Q: What surface of the target does this minibinder cover?

A: It covers a patch of loops on a bacterial pentapeptide repeat-containing protein, where arginines, asparagines and a glutamate lie among hydrophobic side chains.

Q: Here is the target: MARDCPGCNLKDADLRQANLVGANLQGANLQGVDLSRANLRRANLEGANLSGATMLSTNLPGANLKNADLTGADLSGSNLIQADFTGAELDNSIFKNTLQEGSKGLR

And here is the 88-residue starting binder: MYWVFFILDSKKELEKEITEKLKEIFGEFAEQANLEPDVDDEEGKVEYMGAAMIEDEKEAKEIFEKLKEFAEKIEEKGGKAKVKIKEA

Co-folded model of the target and the binder:
């Protein structure tokens, strides 16, 4: 499937509004990507590098973000219903106006 | 600004009816709301985890009330629904 790319290098990619529902991006390098308004419902981002990512108004319900690096990422306005951030690196990340019902690993 | 959101579980056979009704309820916000379900073919179930951020309070409350009415109908048919409105 065009949406699956485990371990791939997408550093600084423009993925705005991308349809990534259920995508396997485990361990991917997504440093600095723009995922604003993308749909990542139930995507697997376990261990992915999302440091410095722009993720404004992103749909992440049920997404697996276990052990992901979200250092400096901006998730403002995002739907995080039941998303799992267990073990994620959240230093300097922004969660302004996020919906976190049922999520794990966020404060 | 307001989050209007829902978590809804129902029978797979009702998927089309539920999705069409949710699109009607959300109107212009339907694309933002992520109204595609997760389908569990083994259990014969669908799950929706939709949410829209709506700037206008009156508009947000109108959508919330329509969702509440629809949620009651889903529960009458054996489903489960959680519907909330929350200032962002």
């Amino acid at each position: 499937m065009a949406r699956d790319c485990p371990g791939c290098n997408l550093k600084d990619a423009d993925l705005r509004q991308a349809n990534l529902v259920g995508a396997n991006l485990q361990g991917a390098n997504l440093q600095g990507v723009d995922l604003s308004r993308a749909n990542l419902r139930r995507a697997n981002l376990e261990g992915a590098n999302l440091s410095g990512a722009t993720m404004l108004s992103t749909n992440l319900p049920g997404a697996n973000l276990k052990n992901a690096d979200l250092t400096g990422a901006d998730l403002s306005g995002s739907n995080l219903i039941q998303a799992d951030f267990t073990g994620a690196e959240l230093d300097n990340s922004i969660f302004k106006n996020t919906l976190q019902e049922g999520s794990k690993g966020l404060r | 600004m307001y989050w209007v959101f829902f978590i809804l579980d129902s029978k797979k056979e009702l998927e089309k009816e539920i999705t069409e009704k949710l699109k009607e309820i959300f109107g212009e916000f339907a694309e933002q709301a992520n109204l595609e379900p997760d389908v569990d073919d083994e259990e014969g179930k669908v799950e929706y985890m939709g949410a829209a951020m709506i700037e206008d309070e009156k508009e947000a409350k109108e959508i919330f009330e329509k969702l509440k009415e629809f949620a009651e109908k889903i529960e009458e048919k054996g489903g489960k629904a959680k519907v909330k409105i929350k200032e962002a």

What kind of evidence is there?

A: Every structure and outcome here is computed, and none is measured. Each mutant is compared with the template, the best design so far.

Q: Do the binder mutations W3K and N34Y together sacrifice binding strength?

A: Yes, predicted strength falls sharply. In the template, W3 on strand 1 rests against target G77, S78, N79, T98 and L99 and hydrogen-bonds to the backbone of N97. Binder loop residue N34 hydrogen-bonds to target N39 and touches N59. The mutant has no reliable placement. Losing the broad indole ring is a plausible cause, but the mutations are not separated.

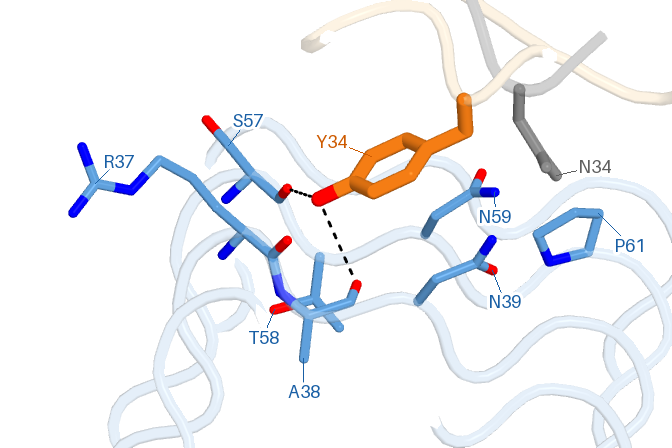
N34Y near target N39 and N59, with the old side chain gray, the new one orange and target residues blue. Each close-up shows one of several predicted models, with close polar atoms joined by dashes; the text counts only contacts that most of the models share.

Q: Does F5K improve recognition of the target?

A: No, predicted recognition is far worse. F5, also on strand 1, lies against target I81, L99 and E101, whereas the mutant finds no convincing pose. Lysine might seem a partner for that glutamate, but covering the hydrophobic pair probably matters more.

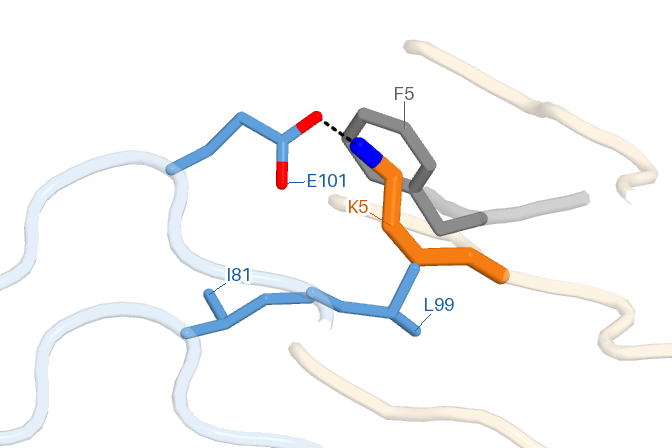
F5K with target I81, L99 and E101.

Q: Is binding up, down or flat after W3H with M49H?

A: Far down, in the prediction. Alongside the tryptophan, this replaces M49 on strand 3, which meets target P61, I81 and Q82. The docking becomes uncertain. Histidine is smaller than tryptophan and more polar than methionine, so either change could be responsible.

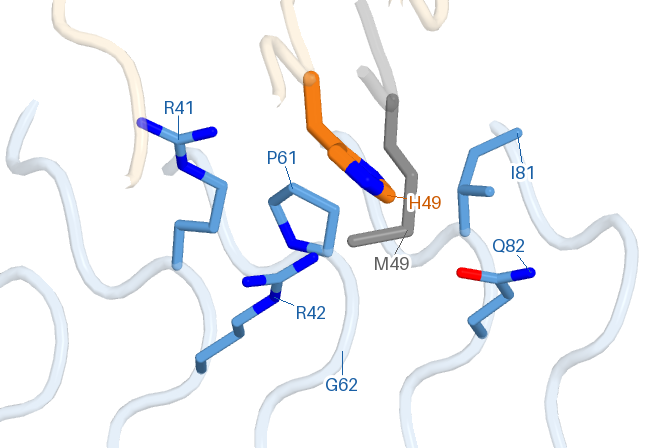
M49H near target P61, I81 and Q82.

Q: Where does A51H land relative to the template?

A: Far below it in predicted binding. A51 on strand 3 only grazes target N79, I81 and L99, and with histidine no dependable complex emerges. There may be too little room for a polar ring.

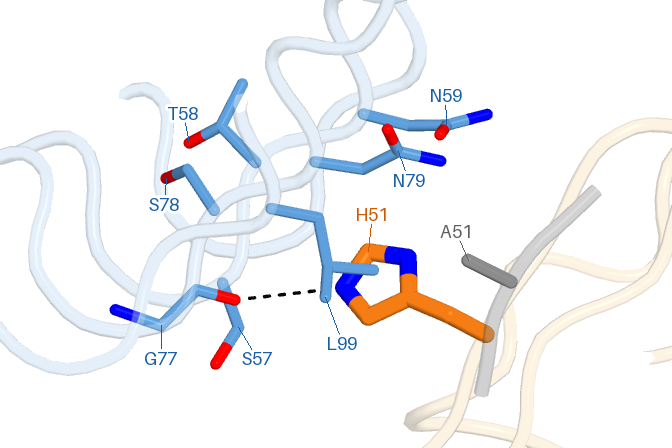
A51H near target N59, N79 and L99.

Q: Does A51S cost binding strength?

A: Yes, the predicted loss is large, and alanine's light contacts again give way to an uncertain pose. Serine is hardly bigger, so bulk alone cannot explain both mutants. Burying a polar group near target I81 and L99 may be the shared penalty.

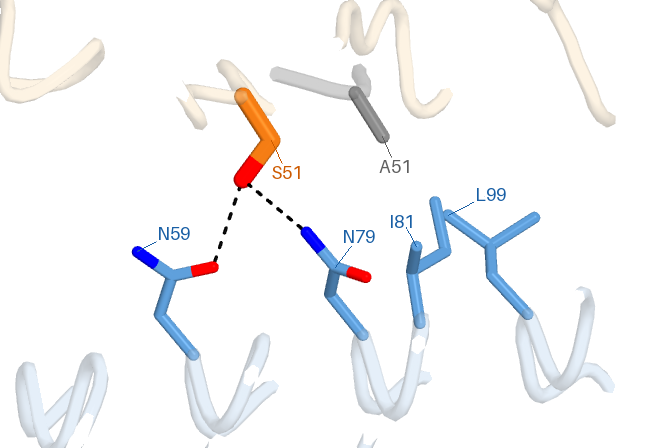
A51S with target N59, N79, I81 and L99.

Q: Do Q32L and P37N confer better recognition?

A: No, modelled recognition worsens. Q32 on helix 2 brushes target N59, while the backbone of binder loop residue P37 hydrogen-bonds to target R41. The mutant cannot be placed with confidence. Proline may hold that backbone in position, though its share of the loss is unknown.

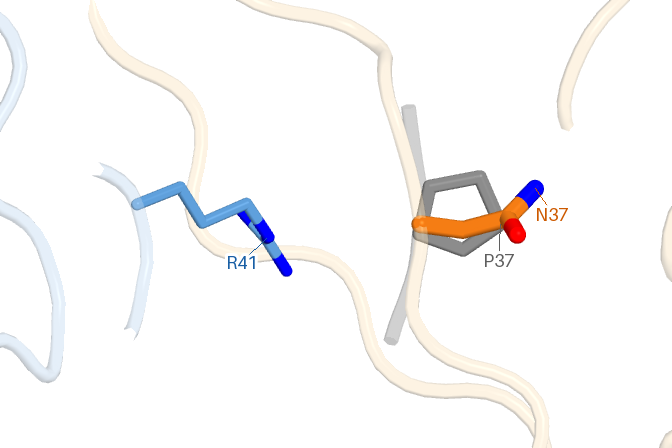
P37N beside target R41.

Q: Up, down or flat after I7K?

A: Predicted binding is steeply down. I7 on strand 1 sits against target I81, and the lysine mutant has no settled pose. As at position 5, a charge seems poorly suited to covering this isoleucine.

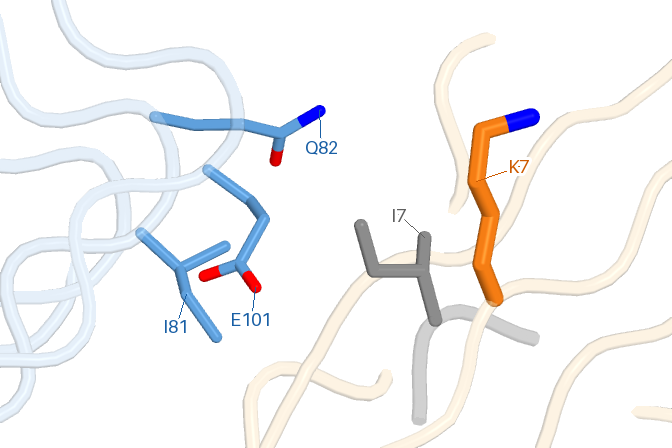
I7K with target I81, Q82 and E101.

Q: Where does the mutant with N34K and P37V land?

A: Far below the template, as computed. Both mutations alter the loop facing target N39, N59 and R41, and no trustworthy arrangement replaces those contacts. This pair alone cannot show which mutation is costly.

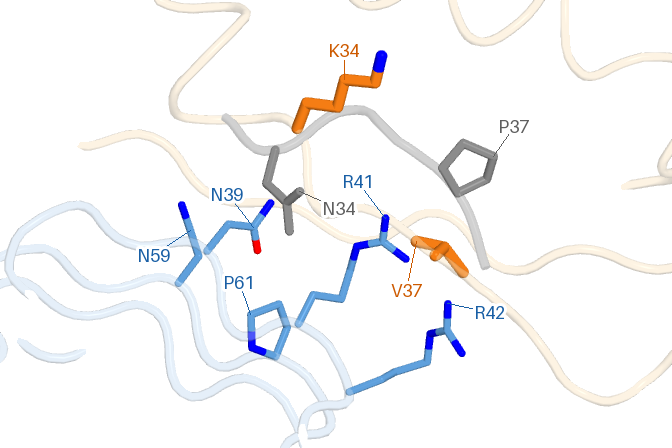
N34K and P37V laid onto the earlier design's pose, near target N39, R41 and N59.

Q: Does N34K alone sacrifice strength?

A: No, predicted strength improves, and this becomes the template. K34 keeps contact with target N59 but gives up the hydrogen bond to N39, so the contacts do not explain the gain. The result does point to P37V as the problem in the previous pair, perhaps because the loop depends on proline's rigidity.

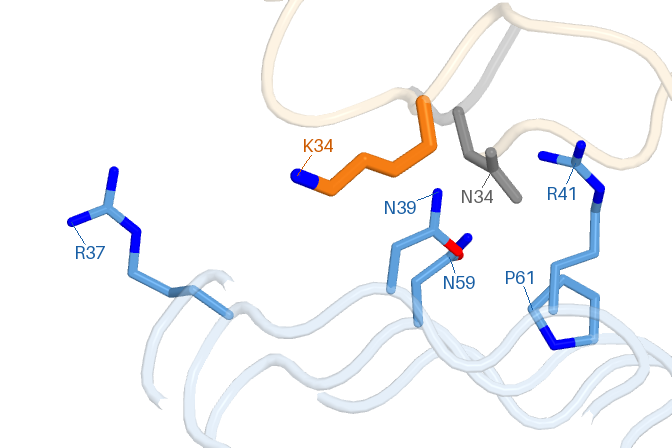
N34K near target N39 and N59.

Q: Does F6I improve recognition?

A: Yes, recognition is predicted to improve, and F6I joins N34K in the template. Neither residue at this strand 1 position makes lasting contact with the target. Isoleucine favors strands and might steady the one carrying binder W3, F5 and I7.

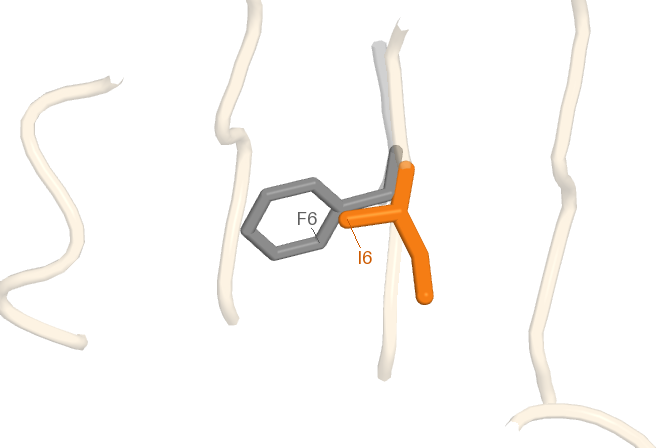
F6I, with no target residue close enough to draw.

Q: Which way does binding move with K86Y?

A: Down, by a large predicted margin. K86 on strand 4 forms a salt bridge with target E101. Tyrosine instead hydrogen-bonds to E101 and leans on target L99. The lost charge pairing or the ring's bulk could matter, but the contacts do not settle the cause.

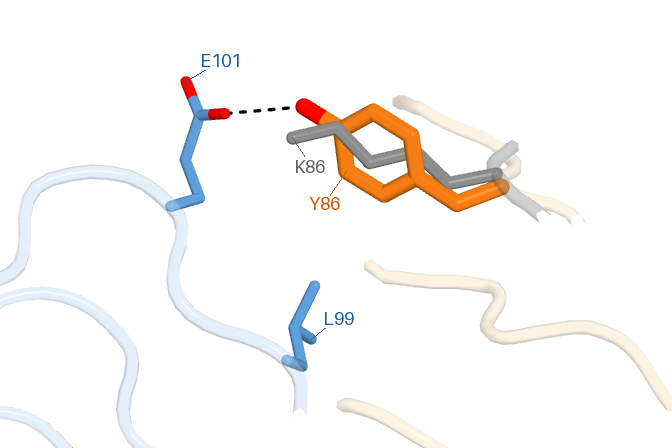
K86Y with target L99 and E101.

Q: Where does F29Y stand against the template?

A: On par in predicted binding, so it is not kept. Neither ring at this helix 2 position steadily engages the target. Binder M49 gains a contact with target I81 relative to the current template, without evident benefit.

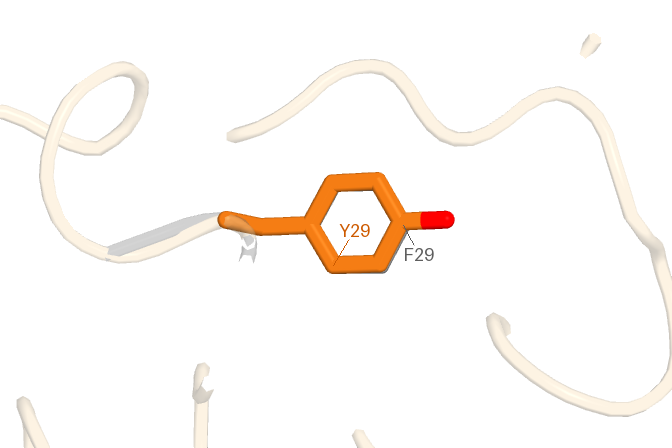
F29Y, with no target residue within drawing range.

Q: Does E87K give up any strength?

A: No, computed strength is preserved, and the template stays. This strand 4 position has no persistent target contact before or after, which may be why reversing its charge matters little.

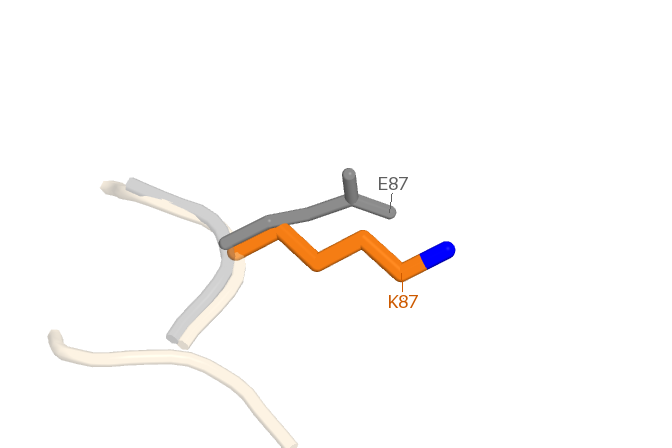
E87K, with no target residue near enough to show.

Q: Do F29Y and M53L together improve recognition?

A: No, predicted recognition is about the same, and neither is kept. Position 29 still makes no steady contact, and leucine at 53 on strand 3 skims target G77 and N97 much as methionine does. Binder K34 picks up contact with target N39, to no clear advantage.

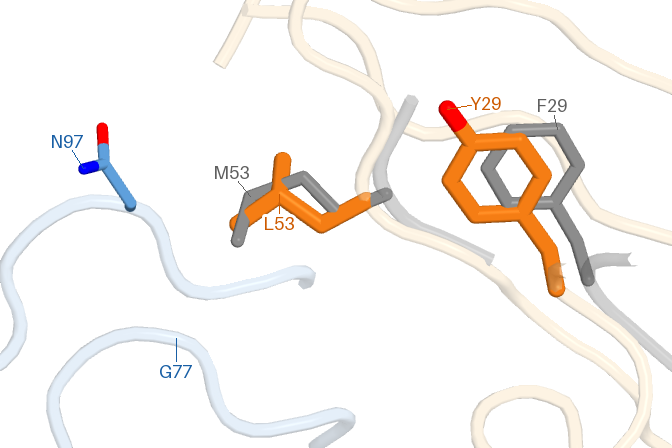
M53L and F29Y, with target G77 and N97.

Q: Up, down or flat after G50I with K86E?

A: Up, in the prediction, and both enter the template. Position 50 on strand 3 has no stable target contact either way, but neighboring M49 shifts from target R41 onto I81 and Q82. Replacing glycine may stiffen the strand. Meanwhile, E86 trades the salt bridge with target E101 for a nearby like charge, normally unfavorable. Neither mutation can be credited alone, but that bridge is dispensable here, so its loss is a doubtful explanation for K86Y.

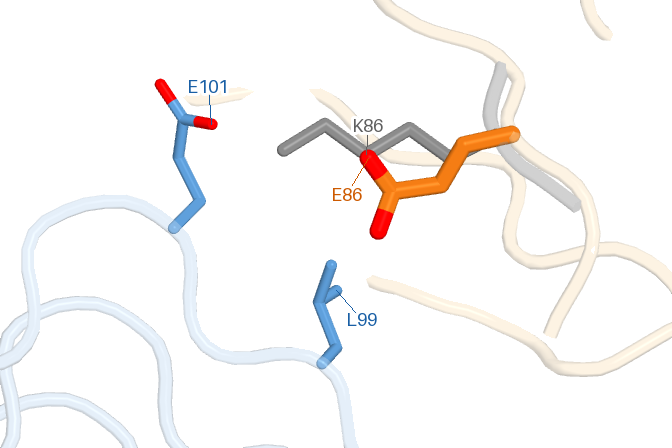
K86E with target L99 and E101.

Q: Where does P37Y with M53D land?

A: Far below the template in expected binding. P37's backbone bond to target R41 and M53's contact with target G77 give way to an unresolved pose. Another proline replacement accompanies a loss, although putting a charge at 53 could also contribute.

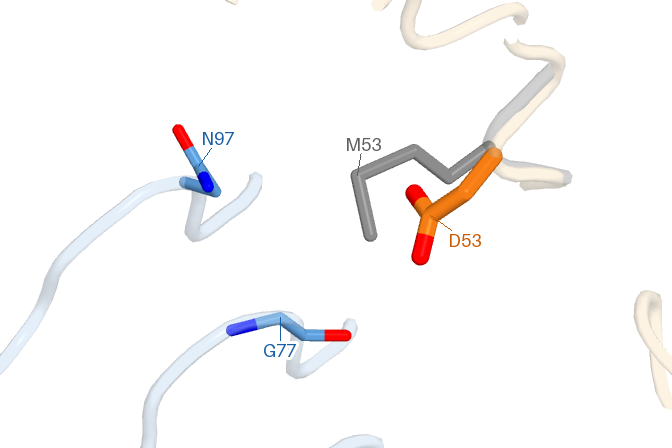
M53D laid onto the earlier design's pose, with target G77 and N97.

Q: Does D9T sacrifice strength?

A: No, predicted strength holds about level, and the template is unchanged. Neither aspartate nor threonine at this strand 1 site keeps in contact with the target.

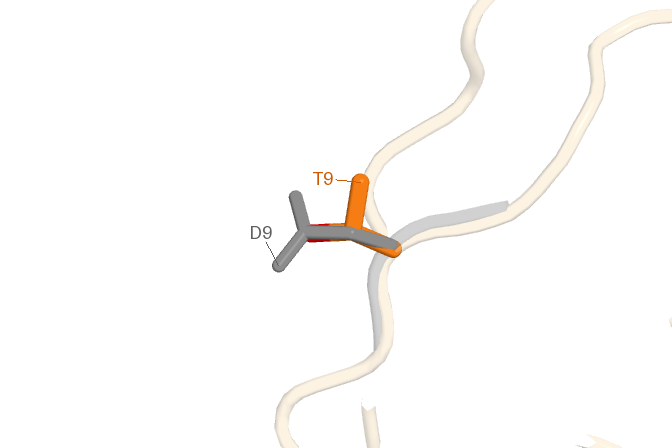
D9T, with no target residue close enough to appear.

Q: Does W3S confer improved recognition?

A: No, modelled recognition is much worse, with no credible pose. Serine cannot span the surface from target G77 to L99 that tryptophan covers. This mutation stands alone, supporting the idea that losing the ring also hurts the W3K and W3H pairs.

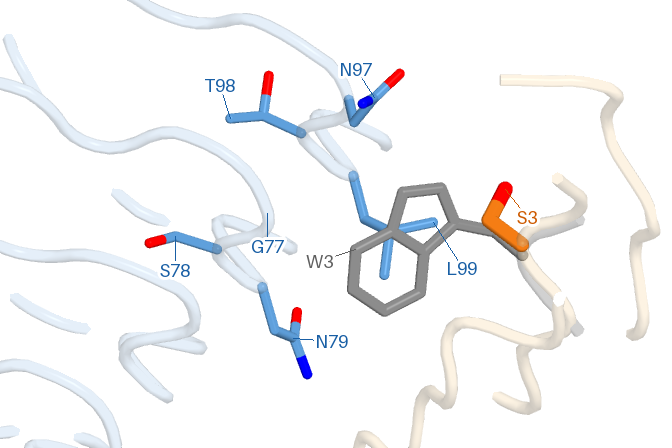
W3S with target G77, S78, N79, N97, T98 and L99.

Q: Which design is best overall?

A: The one carrying F6I, N34K, G50I and K86E. Its predicted binding is far better than the starting binder's, and its interface is modelled with confidence.

Its sequence is: MYWVFIILDSKKELEKEITEKLKEIFGEFAEQAKLEPDVDDEEGKVEYMIAAMIEDEKEAKEIFEKLKEFAEKIEEKGGKAKVKIEEA

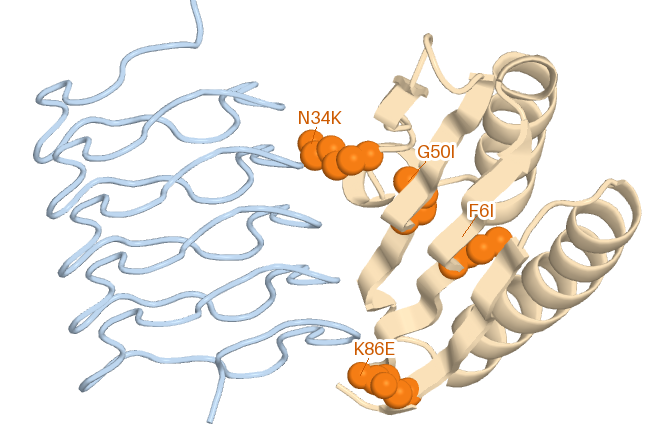
The whole final complex, with the target pale blue, the binder pale orange and side chains that differ from the start as orange spheres.

Q: What does this target want from a binder?

A: The predictions favor a hydrophobic sheet face: tryptophan at 3 over target G77 to N79 and N97 to L99, with binder F5, I7 and M49 around target I81, and a small, nonpolar alanine at 51. In the binder loop, they favor lysine at 34 against target N39 and N59, and proline at 37, whose backbone joins that of E36 in bonding to target R41.

Around this, binder D38 pairs with target R41 and R42, binder E47 with R42, and binder K82 and K84 with target E101, though no mutant tests those bridges. Isoleucine at 6 is favored without steady target contact, as is the combination of I50 and E86. The predictions argue against charged or polar replacements at 3, 5, 7 and 51, replacing P37, and tyrosine at 86.